# Nanobody design against a bacterial MbtH family protein

Target, an MbtH family protein: MTLKGTQYKVVINHEEQYSIIPVDGRITLGWREVGKVGTQADCLKYIEEVWTDMKPSDRDRILLSIRGK

Starting nanobody, numbered sequentially along the chain: EVQLVESGGGLVQPGGSLRLSCTTSTSLSLFLRVGWYRQAPGKQRELVASIFYSGRTYYADSMKGRFTISRDNARNTVFLEMNNLTTEDTAVYYCNALEIQVIGPPKEYWGQGTQVTVSS

Here is the predicted structure of the unmutated complex.
């Protein structure tokens, strides 16, 4: 039982934004695993399902952080 | 580098229809979501509609029944069909795409916008 193709794990940061990393990759500062592993397609389908309130763009977030939120 | 190019805007009479197109320089399968936003003068940018990786769609409440989002994966194009337009729909319409990165925060891409003007 081996996974086919490049395998990723889903990670989330403190702003509830999602990313993926190779399954054997080191988790960088500010990210944590959510327990989902699979191909890139598997991970994207998962993220689509769980990320119900997608965050504003980085530009919009920068404006919000200046205001202290 | 990902580029989004909008087209299809213009001047239309109330009650009219327009179809906007957003063509991406890459496969649509790279994006978790592609959507349309609009911004009228003096107002905040607002979400109009989105189409997700799976093909699932979302519409803002005020747009339901009048607007349809769809895509053509073979042509890397997302469409917004707008019907029964009113002057309240006058705005610059922007295409936006959200890509989940391999290592790093999600990346958003914006087009430069296309003007829609609904006027007699």
């Amino acid at each position: 039982m081996t996974l086919k193709g490049t395998q990723y794990k889903v990670v989330i940061n403190h702003e509830e934004q999602y990313s993926i990393i190779p399954v054997d990759g080191r988790i960088t500062l500010g990210w944590r695993e959510v327990g989902k592993v699979g191909t890139q397609a598997d991970c994207l389908k998962y993220i689509e399902e769980v990320w119900t309130d997608m965050k504003p763009s980085d530009r919009d977030r920068i404006l919000l952080s200046i205001r202290g939120k | 580098e990902v580029q989004l190019v909008e087209s299809g805007g213009g001047l239309v009479q109330p009650g009219g229809s327009l179809r906007l197109s957003c063509t991406t320089s890459t496969s649509l399968s790279l994006f978790l979501r592609v959507g349309w936003y609009r911004q009228a003068p003096g107002k905040q940018r607002e979400l109009v509609a989105s189409i997700f990786y799976s093909g699932r769609t979302y519409y803002a409440d005020s747009m339901k029944g009048r607007f349809t989002i769809s895509r053509d994966n073979a042509r890397n194009t997302v469409f917004l069909e707008m019907n029964n337009l009113t002057t309240e729909d006058t705005a610059v319409y922007y295409c936006n795409a959200l890509e989940i990165q391999v290592i790093g925060p999600p990346k958003e891409y914006w087009g430069q916008g296309t003007q829609v003007t609904v006027s007699s």

All structures were modeled, and the effects on binding are estimates that have not been tested by experiment.

## The target's helical face and strand edge

The first candidate combined binder edits L32F and P106R. In CDR1, L32 had touched target L44, I47, E48, W51 and M54, while P106 in CDR3 had met target Q17, Y18 and W51. The pair was predicted to destabilize the complex greatly. The nanobody bound differently, with F32 leaving target W51 and M54 and R106 reaching target I62 and L63. The larger side chains may not have fitted the original arrangement.

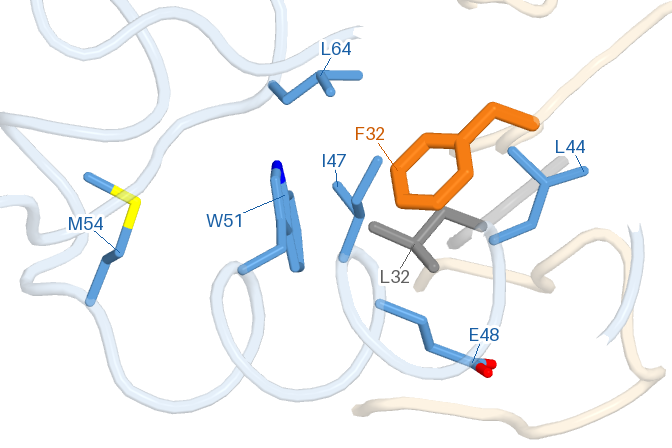
L32F among target L44, I47, E48 and W51, with the old side chain gray, the new one orange and target residues blue. Here and below, any dashes link polar atoms that lie close in one sampled model; the discussion ignores those that don't recur across predictions.

Next came F52A and G104S. F52 in CDR2 had rested against target E48 and M54, and the G104 backbone had hydrogen-bonded to target S19. These edits were expected to reduce affinity. S104 kept the bond, but A52 lost target M54 and the binder shifted, suggesting a cost to removing the ring, although either edit could have contributed.

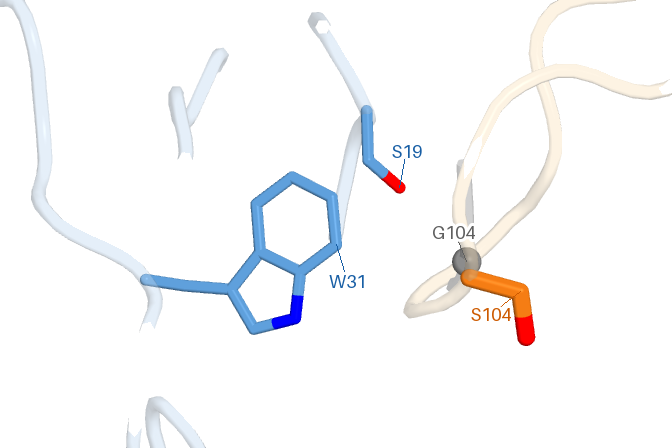
G104S beside target S19 and W31.

G104P alone replaced the same glycine, the partner of target S19. A large drop in affinity was predicted. Proline touched target S19, I21 and W31, but the hydrogen bond disappeared, as did the backbone pairing of binder Q101 with target I20. Its rigid ring and missing amide hydrogen probably disrupted the loop's fit along the strand.

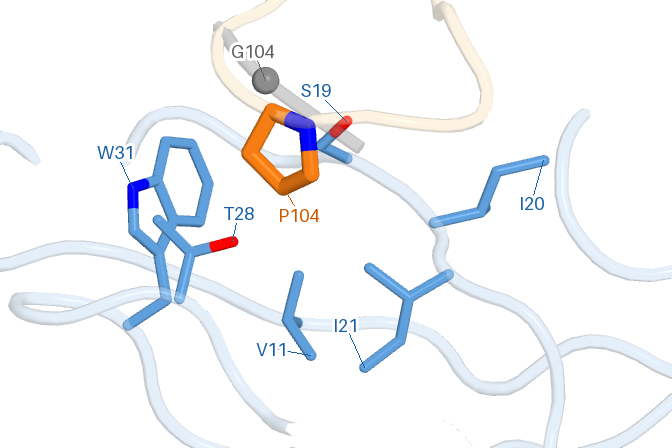
G104P with target S19, I20, I21 and W31.

## The surface around target E48

F52W was paired with Y58D. F52 had contacted target E48 and M54, whereas Y58 had no lasting partner. This candidate was predicted to stabilize the complex and became the parent for subsequent edits. In a shifted pose, W52 lay against target E48, W51, T52 and R59, and D58 formed a salt bridge with that arginine. The broader ring, the complementary charge or both may have helped.

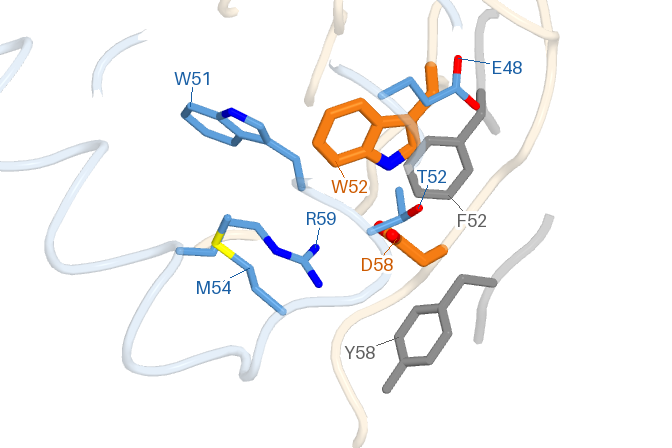
F52W and Y58D near target E48, W51, T52 and R59.

R33K exchanged a CDR1 arginine that only grazed target L63. Predicted affinity was essentially unchanged, so the parent stayed. Lysine found no consistent contact, and presumably neither positive side chain contributed much.

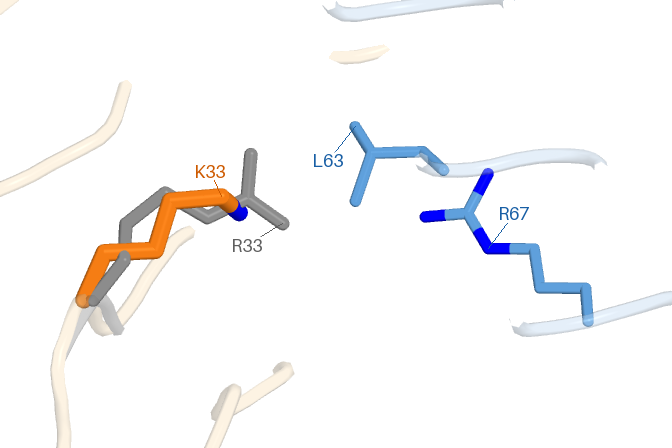
R33K with target L63 and R67.

Y53L and S54R altered neighbors that both hydrogen-bonded to target E48, with Y53 also covering target A41, L44 and K45. Together they were expected to reduce affinity sharply. L53 merely brushed target E48, while R54 kept only its backbone bond and brought positive charge near target K45. Lost packing and charge repulsion were both plausible causes.

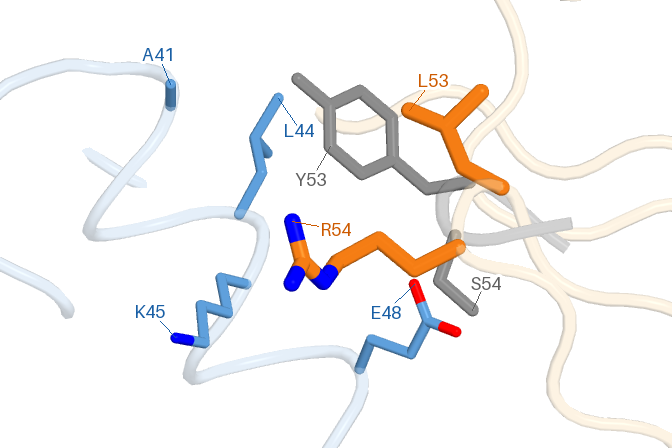
Y53L and S54R beside target A41, L44, K45 and E48.

Another candidate carried W52F and R56S. W52 had spanned target E48, W51, T52 and R59, and R56 had hydrogen-bonded to target T52. The prediction was a less stable complex. F52 returned to target E48 and M54, and S56 bonded to target E48. Neither now held target T52, which may explain the decline.

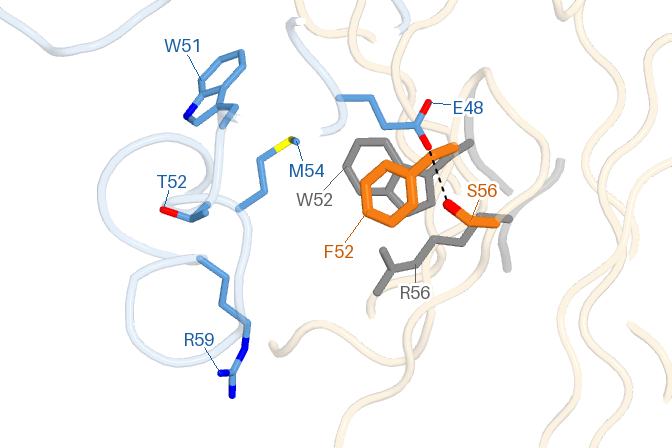
W52F and R56S with target E48, T52, M54 and R59.

## Contacts along the helices and strands

Y53F and I103A were introduced together. Y53 had lain across target A41, L44 and K45, and the I103 side chain against target I21 and P22. The combination was expected to enhance affinity, and both edits were carried forward. F53 still touched target A41 and L44, while A103 gave up its packing but retained backbone bonds to target S19 and I20. The contacts did not explain the gain.

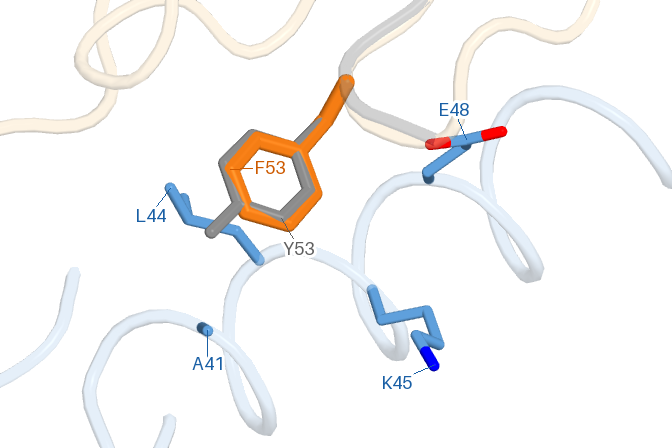
Y53F against target A41, L44, K45 and E48.

F31L and A103F followed. F31 had no regular contact, and A103 had held target S19 and I20 through its backbone. Little change in affinity was expected, and neither edit was kept. L31 remained unengaged, while F103 preserved the bonds and added contact with target I21. Position 103 appeared to work mainly through its backbone.

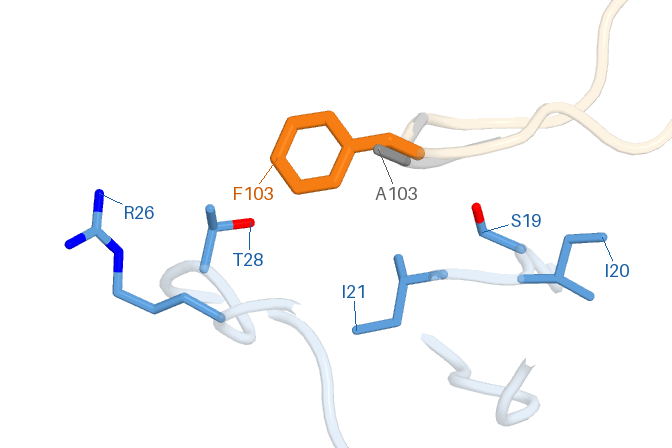
A103F alongside target S19, I20 and I21.

P105L and P106L replaced consecutive CDR3 prolines, the first resting on target W31 and the second on target Q17 and I66. This pair was predicted to destabilize the complex. L105 still met target W31, and L106 touched target W51 and I66, but binder Q101 lost its backbone bond to target I20. The prolines may have held the loop in a shape suited to that pairing.

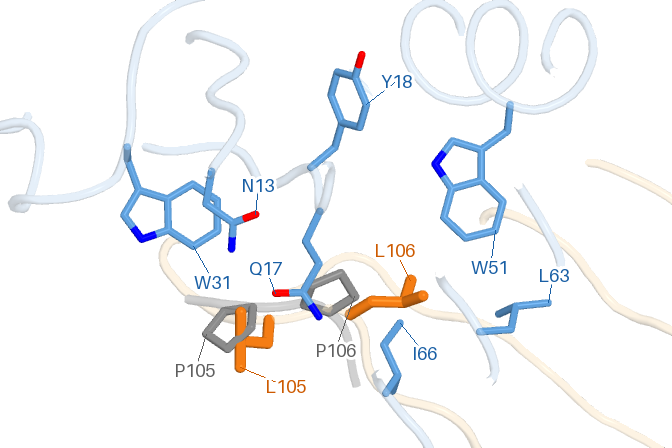
P105L and P106L among target Q17, W31, W51 and I66.

Q101M changed a residue whose backbone bonded to target S19 and I20. Modeled stability stayed about the same, and the parent was retained. Methionine made the same bonds, suggesting that the side chain mattered little here.

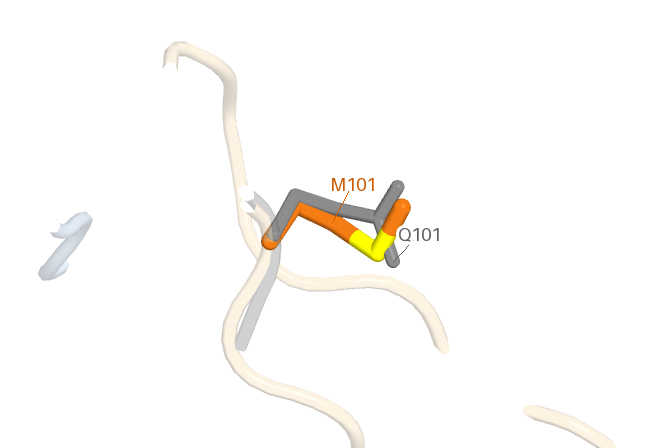
Q101M, with no target residue near enough to be drawn.

## Target W51 and its surroundings

R33F replaced an arginine that, in this parent, sat close to the like charge of target R67. The edit was expected to enhance affinity and gave the new parent. F33 settled against target W51, as did binder L32, although the salt bridge from binder D58 to target R59 was lost. Aromatic packing, perhaps with relief of repulsion, probably outweighed that loss.

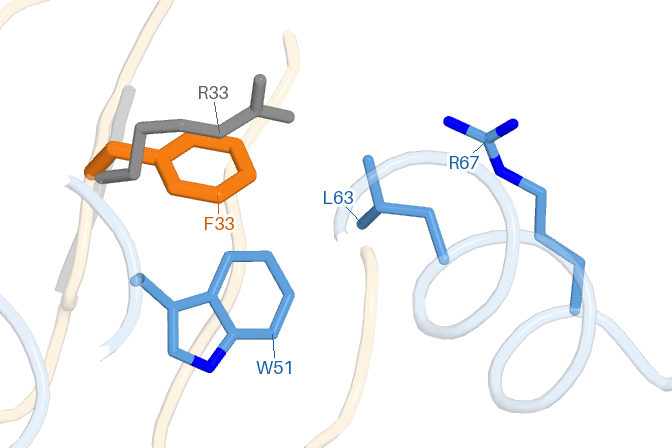
R33F near target W51, L63 and R67.

W52S was combined with E108P. W52 had covered target E48, W51 and T52, and E108 had formed a salt bridge with target R67. Severe destabilization of the complex was predicted. S52 reached only target E48, gaining a hydrogen bond there, and P108 touched target I66. Losing the broad ring, the charge pair or both was the likely cause.

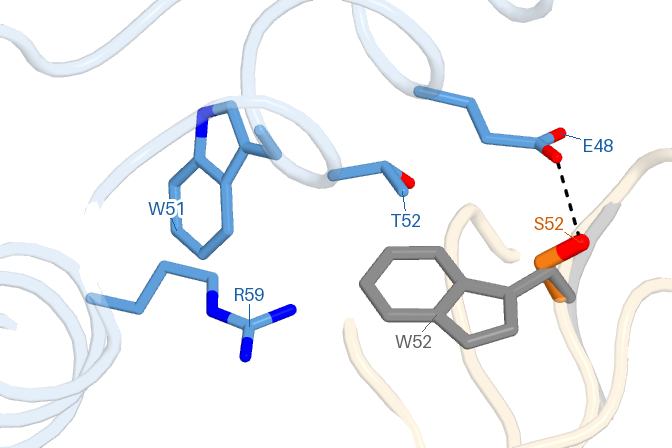
W52S with target E48, W51, T52 and R59.

F53L removed the ring that lay over target A41, L44 and K45. Affinity was expected to fall. Leucine preserved the backbone bond to target E48 but packed against only target L44, apparently covering too little of the helix.

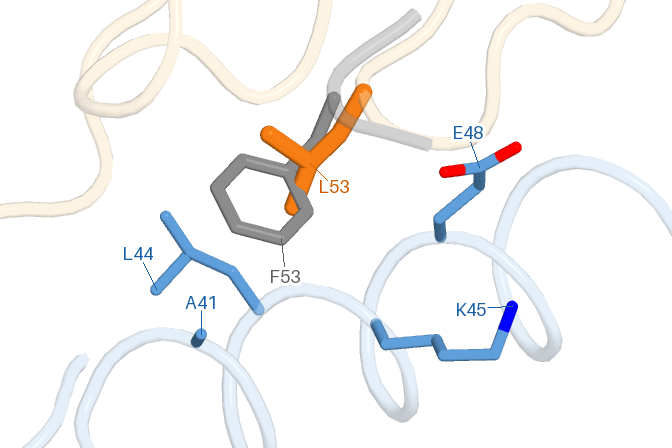
F53L beside target A41, L44, K45 and E48.

L32I reshaped a side chain in contact with target I47, E48 and W51. It was predicted to destabilize the complex. Isoleucine traded target W51 for L44, and binder I100 lost its contact with target I20. Branching closer to the backbone may have fitted this site less well.

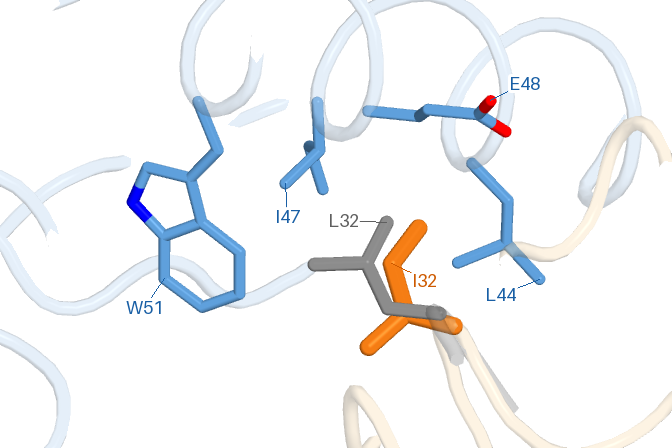
L32I among target L44, I47, E48 and W51.

F33P replaced the phenylalanine resting on target W51. This edit was expected to reduce affinity greatly. Proline had no persistent partner, and the binder moved, drawing its W52 off target T52 and breaking its R56 hydrogen bond there. Lost aromatic packing and a constrained backbone could both have contributed, so an uncharged residue alone seemed insufficient.

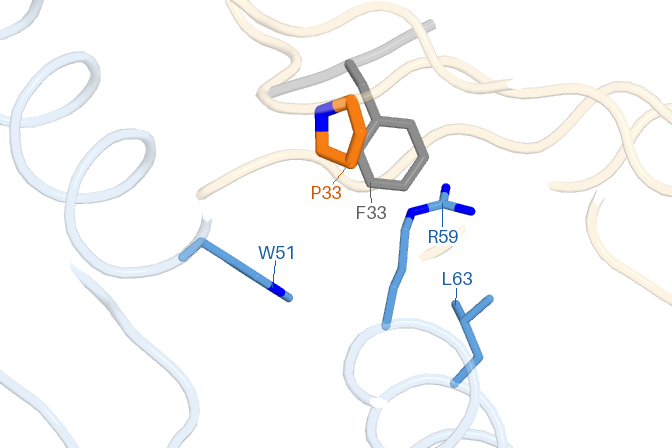
F33P with target W51, R59 and L63.

## The interface as a whole

The best design carried R33F, F52W, Y53F, Y58D and I103A, which together were expected to enhance affinity greatly over the starting nanobody. Its interface was modeled with confidence.

Final sequence: EVQLVESGGGLVQPGGSLRLSCTTSTSLSLFLFVGWYRQAPGKQRELVASIWFSGRTDYADSMKGRFTISRDNARNTVFLEMNNLTTEDTAVYYCNALEIQVAGPPKEYWGQGTQVTVSS

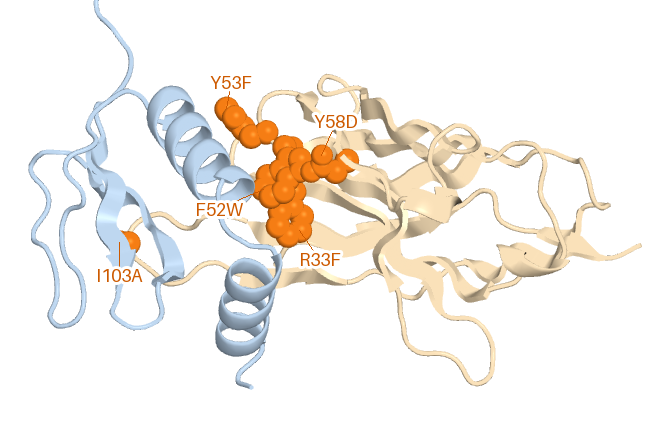
The final complex, with the target pale blue, the binder pale orange and side chains that differ from the start shown as orange spheres.

Along the target helix from A41 to T52, the predictions favored aromatic binder side chains: phenylalanine at 33 against target W51, phenylalanine at 53 over target A41 and L44, and tryptophan at 52, though that position was only edited in pairs. Leucine suited position 32. Binder S54 and R56 supplied hydrogen bonds to target E48 and T52, while binder E108 paired with target R67 on a separate helix. The contribution of binder D58 remained uncertain.

Along target S19 and I20, the predictions favored intact backbone bonds from binder positions 101, 103 and 104, flanked by nonpolar contacts from binder I100, V102, P105 and P106. Positions 101 and 103 tolerated the side chains tried, while glycine remained the preferred residue at 104. The models argued against proline at 33 or 104, leucine at 53 and isoleucine at 32. With less certainty, because the edits came in pairs, they also disfavored small residues at 52, positive charge at 54 and replacing the CDR3 prolines.